The target is a peroxiredoxin-like protein.

Target sequence: MSLLESEKIPLGSLLPDFRLTDPNGKTYSSDQISGSTGLLLIVTCNHCPYAQAIWPRLIRFAGEILSLGVRTVAINPNIHPDYPDDSPEMMLVKIKEWKISFPYLVDETQEVSKKLKAMCTPDIYLYDGEQRLYYHGRMDDNWKNEKQVSRKELEYAVHQLVKGNPAPINQMPSMGCSIKWKE

Starting minibinder: DLEDRYRSPEYRRLRDRYWRDEMQEMEEDLEELEDSNGDGDDERIQRFREQFEDFKEYFEDYMRNN

Backbone model:
Amino acid sequence: MSLLESEKIPLGSLLPDFRLTDPNGKTYSSDQISGSTGLLLIVTCNHCPYAQAIWPRLIRFAGEILSLGVRTVAINPNIHPDYPDDSPEMMLVKIKEWKISFPYLVDETQEVSKKLKAMCTPDIYLYDGEQRLYYHGRMDDNWKNEKQVSRKELEYAVHQLVKGNPAPINQMPSMGCSIKWKE
Amino acid sequence: DLEDRYRSPEYRRLRDRYWRDEMQEMEEDLEELEDSNGDGDDERIQRFREQFEDFKEYFEDYMRNN
Repeated sequence: MSLLESEKIPLGSLLPDFRLTDPNGKTYSSDQISGSTGLLLIVTCNHCPYAQAIWPRLIRFAGEILSLGVRTVAINPNIHPDYPDDSPEMMLVKIKEWKISFPYLVDETQEVSKKLKAMCTPDIYLYDGEQRLYYHGRMDDNWKNEKQVSRKELEYAVHQLVKGNPAPINQMPSMGCSIKWKE
Repeated sequence: DLEDRYRSPEYRRLRDRYWRDEMQEMEEDLEELEDSNGDGDDERIQRFREQFEDFKEYFEDYMRNN
């Protein structure tokens, strides 16, 4: 199905090991990517309307939580000839146009996205300071219109993580375009 | 030059067609899910329907403003 929701994954699961490059060829590794408090990881891409709608919010939020010790990384698994908007070259354009200040990495083999059990774009993961899954779900309750958001699940989860509280019990799934898996 | 190509009317039209194709596929898949009378998850199926209808609205607004 071309519209999917994120999969339920046990909280406390470890961040998969990875070594990925951005579209400029700079390498980032999982053992050095996290902040002291945590890591926000987003499986996303350029073409998906759900991902496009939240990119501005995501960029602003990533800047805000950096001061809380939470770093951000985005991973694009949709490197596929049928989706030219998602190519590494177009990722460079997006990074410049949107002034993306965090790594936006190419998962060309899709192995990292498979280890994450990613289903859709966006698929959003918050890891704690020990790289254990703390929150896996939607950013908020209105992807289409930020002005009509009434529940900010991701922001709440980050604030709970910073306070050292247990992970939130209610984790509403993200929904978006299916990842374009290669055969 | 990649920026010039990315903003060209031709590139934008290809992307718009891609979204229309995606939307058509989603609608077909969702109608099949709804017609199958899949076990007991009417609330989950309704969430998918709402997400898709929001995409239709989002796309229509995008087309009016671009």

All structures and binding effects described here are computed predictions rather than measurements.

How does L2M + L33I compare with the starting design, the first reference? Predicted affinity falls sharply. Binder Leu2, on helix 1, only grazes target Glu89 and Val93, while Leu33, on helix 2, rests against target Met1. The candidate cannot be placed reliably on the target, so contacts do not explain why such mild mutations cost so much.

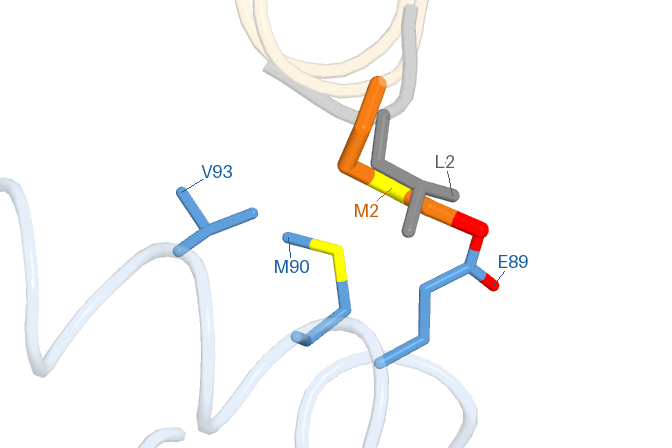
L2M beside target Glu89, Met90 and Val93, with the old side chain gray, the new one orange and target residues blue. Here and below, any dashes link polar atoms that lie close in one sampled model; the discussion ignores those that don't recur across predictions.

What does W19F + E25Q + Q51D do? It is expected to hurt badly, and no dependable binding mode emerges. Binder Gln51, on helix 3, normally hydrogen-bonds to target Trp143 and the Met175 backbone, a setting that may not suit a shorter, charged aspartate. Phenylalanine also cannot replace Trp19's hydrogen bond to the target's His47 backbone.

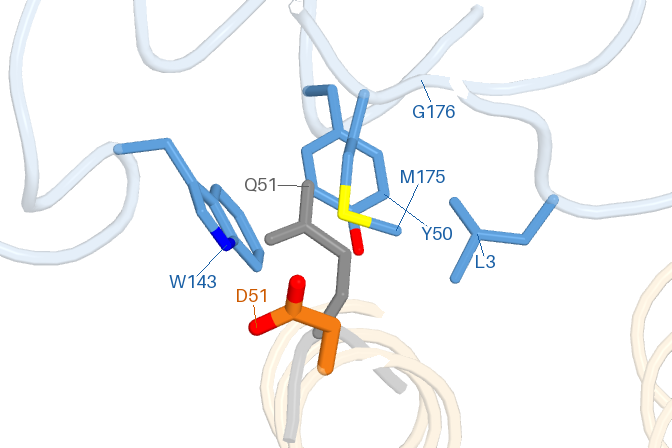
Q51D among target Leu3, Tyr50, Trp143 and Met175.

How does E3R + F52Y + E57N fare? Predicted affinity falls steeply, and the binder's placement is uncertain. Its Glu3 and Phe52 had little contact with the target, but Glu57 formed a salt bridge with target Lys144 that neutral asparagine cannot make. No single mutation can be blamed.

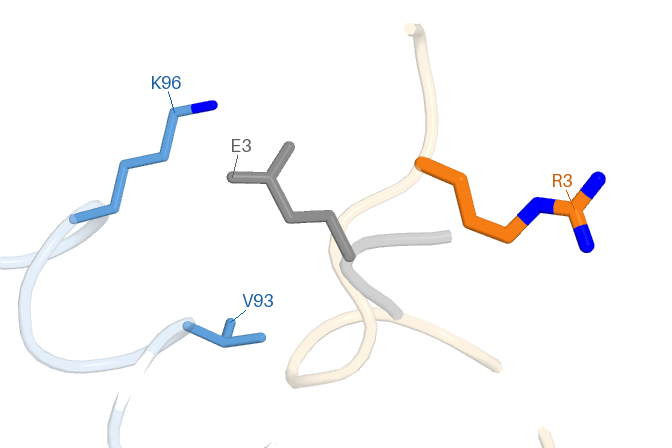
E3R near target Val93 and Lys96, with the candidate laid onto the reference pose.

What follows from M26Q + E50Q + Y58W? Predicted affinity rises, making this the reference. Binder Gln26 stays against target Ser2 and Leu3, and trades methionine's contact with Cys177 for a hydrogen bond to Tyr50, plausibly a good use of its polar amide. Binder Trp58 offers a larger ring to the same target partners, Pro49, Ala53, Trp143 and Lys144. Binder position 50 makes no lasting contact either way.

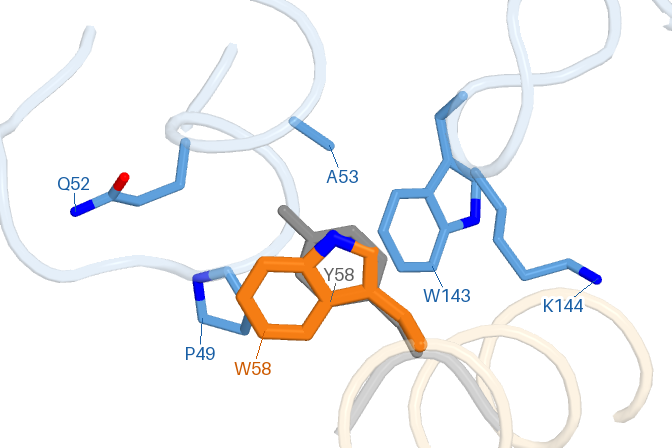
Y58W beside target Pro49, Ala53, Trp143 and Lys144.

Does L2A + Y11G + F48Y change anything? Predicted affinity holds about level, and the reference stays. Binder Gly11 gives up tyrosine's contacts with target Asp85 and Met90. Tyr48 leaves target Leu4 but gains a hydrogen bond to the Glu5 backbone, while Ala2 still meets target Glu89. Gains and losses may cancel.

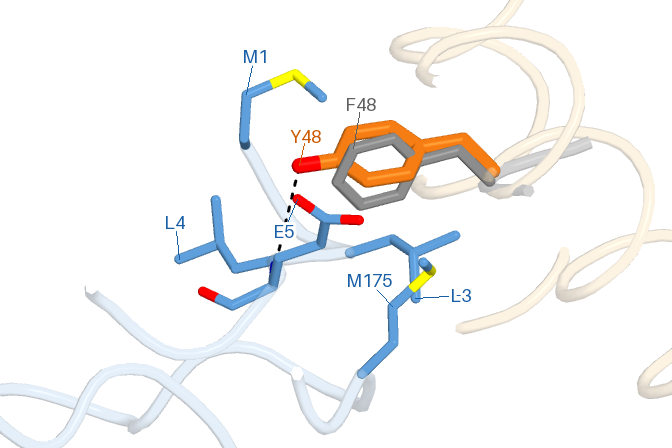
F48Y near target Leu3, Leu4, Glu5 and Met175.

What about F48I + D54E + F55Y? These mutations are expected to hurt greatly. Binder Ile48 keeps target Leu3 and Met175 but loses Leu4 and Glu5, perhaps for want of a ring's reach. Glu54 swaps a salt bridge with target Lys144 for a hydrogen bond to Trp143, and binder Tyr55 keeps phenylalanine's neighbors.

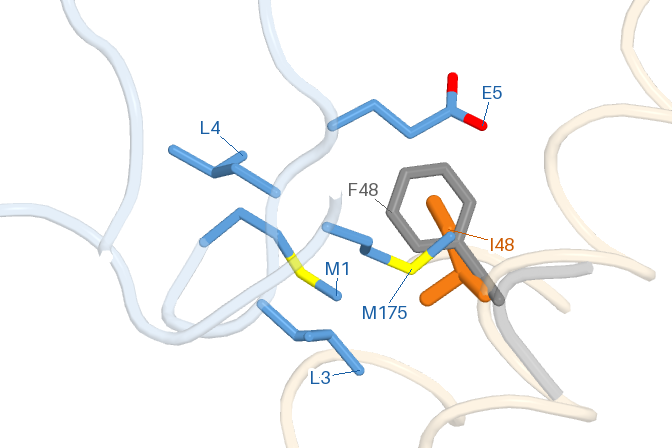
F48I with target Leu3, Leu4, Glu5 and Met175.

Where does L2A + W19Y + D54G lead? It is expected to help and becomes the reference. Binder Tyr19 preserves the hydrogen bond to the target's His47 backbone, adds another to Gln52 and leans on Pro49, suggesting that a hydroxyl-bearing ring suits this partly polar patch. Gly54 forfeits the bridge to target Lys144, which thus seems dispensable. Near Ala2, binder Arg5 and Tyr6 now engage target Glu89 and Lys94, respectively.

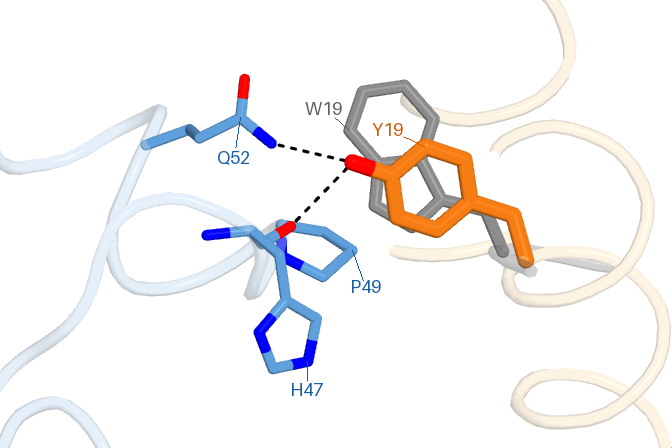
W19Y beside target His47, Pro49 and Gln52.

What is the effect of D16I + F48H? Predicted affinity rises, and both mutations join the reference. Binder position 16 has no stable target contact before or after. His48 retains target Leu3, Glu5 and Met175 while releasing Met1 and Leu4, and binder Arg47 takes over the Glu5 salt bridge from Arg44. A polar ring may suit this charged neighborhood, though the contacts do not clearly explain the gain.

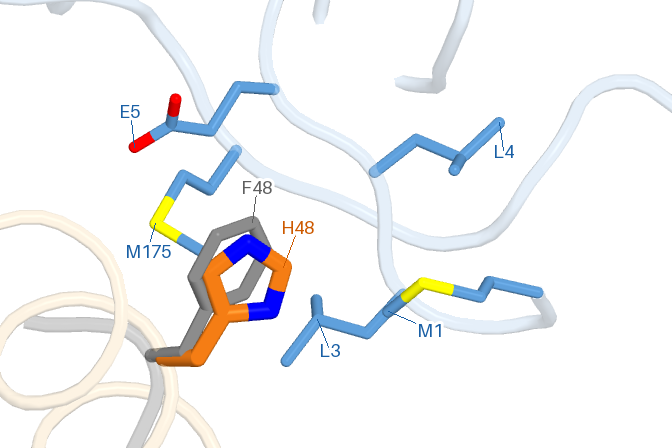
F48H among target Met1, Leu3, Leu4, Glu5 and Met175.

How does A2Y + Q26M compare? Predicted affinity falls. Binder Tyr2 additionally reaches target Met90, but nearby Arg5 and Tyr6 lose their polar links to target Glu89 and Lys94. Restoring Met26 removes the hydrogen bond to target Tyr50, which supports a role for glutamine without isolating it.

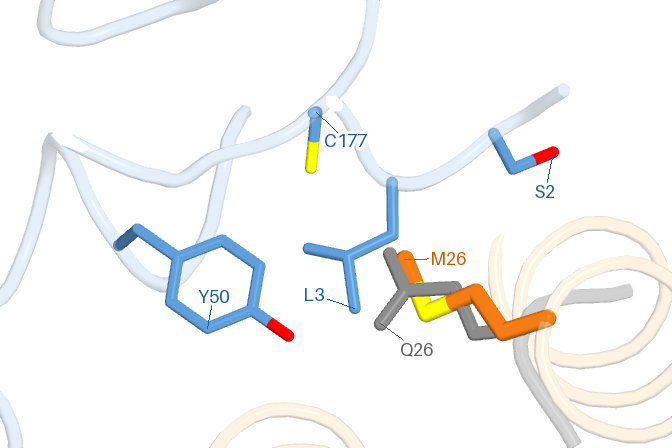
Q26M near target Ser2, Leu3, Tyr50 and Cys177.

Is R7A + Y11W + Q51K expected to help or hurt? It is expected to hurt. Binder Ala7 loses arginine's salt bridge to target Glu97, although Trp11 adds contact with target Asp85. Lys51 keeps most of glutamine's contacts but drops a backbone hydrogen bond to target Trp143. As with aspartate, a charge may sit poorly among these largely hydrophobic neighbors.

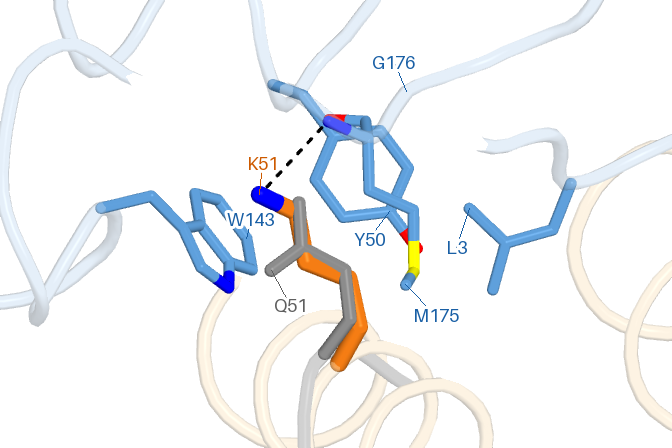
Q51K among target Leu3, Tyr50, Trp143 and Met175.

What happens with A2H + E3M + R15Y? There is a large fall in predicted affinity. Binder His2 leaves target Glu89, Met3 loses glutamate's bridge to target Lys96, and Tyr15 offers target Asp85 a hydrogen bond in place of a salt bridge. Binder Arg5 also parts from Glu89, so weaker charge pairing is a likely cause.

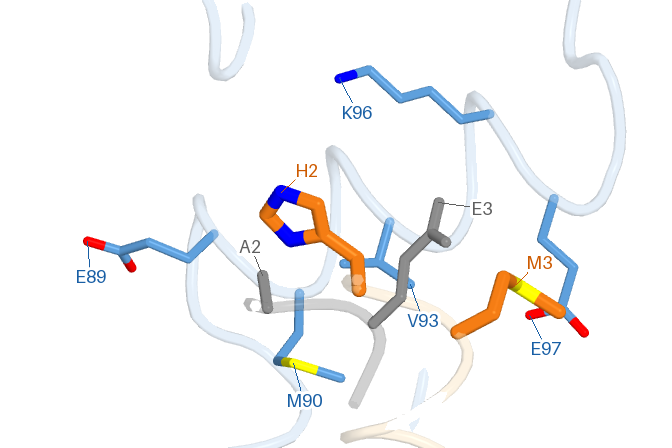
A2H + E3M near target Glu89, Val93, Lys96 and Glu97.

What comes of Y19F + E25R + F55I? The combination is expected to hurt. Without a hydroxyl, binder Phe19 keeps target Pro49 but loses the hydrogen bond to Gln52. Ile55 still meets target Pro49, Tyr50 and Trp143, though perhaps less snugly than a ring. Binder position 25 only brushes target Ser2 in either form.

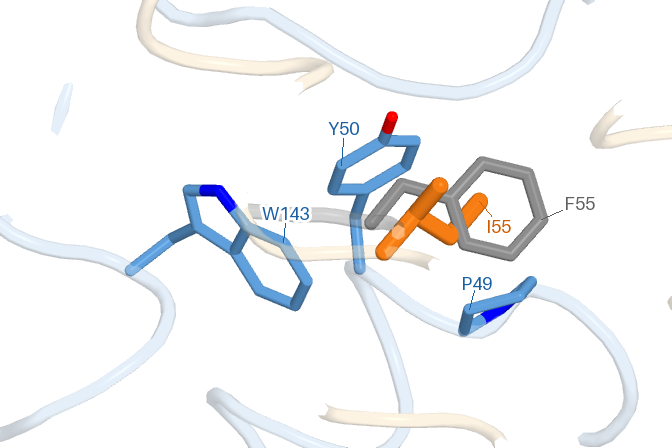
F55I beside target Pro49, Tyr50 and Trp143.

How does the binder respond to A2I + Y6P + R7I? Its predicted affinity falls. Pro6 abandons tyrosine's contacts with target Met90, Val93 and Lys94, and may distort helix 1 because it lacks a backbone NH. Ile7 loses the bridge to target Glu97, while position 2 shifts from target Glu89 to Val93.

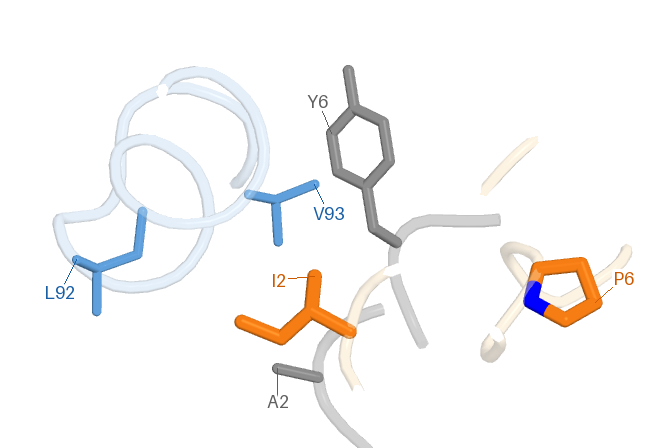
A2I + Y6P near target Leu92 and Val93, with the old binder laid onto the new pose.

What does R5N + Y11I + R47I bring? It brings a fall in predicted affinity. The binder's two arginines had paired with target Glu89 and Glu5; Asn5 now has no steady partner, and Ile47 touches target Met175. Binder Arg44 recovers the Glu5 bridge, so the Glu89 loss, or Ile11's separation from target Met90, may matter more.

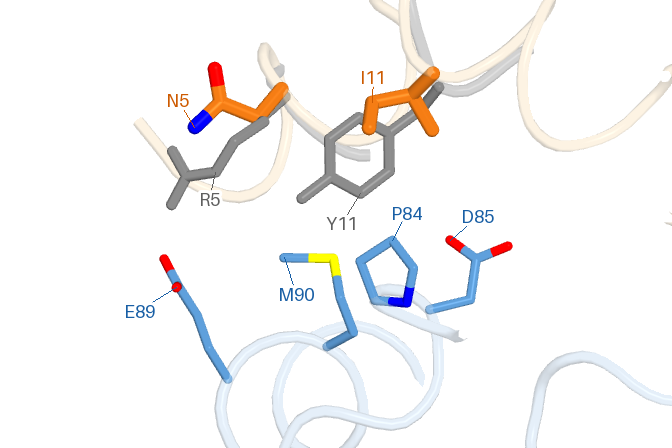
R5N + Y11I with target Pro84, Asp85, Glu89 and Met90.

Where does R15K + Y18I + D29I stand? Predicted affinity falls below the reference's. Binder Lys15 preserves the bridge to target Asp85, but Ile18 loses both packing and a hydrogen bond with target His47. Ile29 gains target Leu3 and Leu4 while giving up the hydrogen bond to the Ser2 backbone. The extra hydrophobic contact apparently does not compensate.

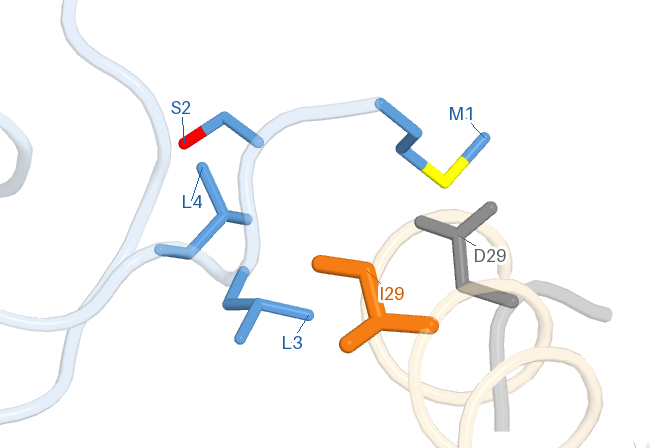
D29I beside target Met1, Ser2, Leu3 and Leu4.

The best design carries L2A + D16I + W19Y + M26Q + F48H + E50Q + D54G + Y58W, with a confidently modelled interface and predicted affinity far above the start's.

Final sequence: DAEDRYRSPEYRRLRIRYYRDEMQEQEEDLEELEDSNGDGDDERIQRHRQQFEGFKEWFEDYMRNN

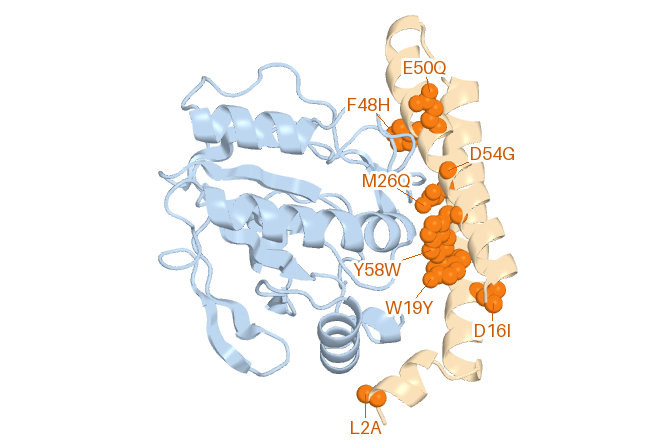
The final complex, with the target pale blue, the binder pale orange and side chains that differ from the start as orange spheres.

Because the mutations come in groups, each position's preference is an inference. On binder helix 3, the predictions favor neutral Gln51 and aromatic Phe55 and Trp58 over the target's Pro49, Tyr50 and Trp143 patch, with a ring such as His48 near target Glu5. On helix 2, they favor side chains that both pack and hydrogen-bond: Tyr18, Tyr19, Gln26 and Asp29, facing target His47, Gln52, Tyr50 and Ser2, respectively.

They also favor a small Ala2, an aromatic Tyr6, and complementary charges, with binder Glu3, Arg5, Arg7 and Arg15 opposite target Lys96, Glu89, Glu97 and Asp85. They disfavor a charge at binder position 51, isoleucine replacing the rings at 48 or 55, proline at 6, and trading hydrogen bonds for hydrophobic contact alone.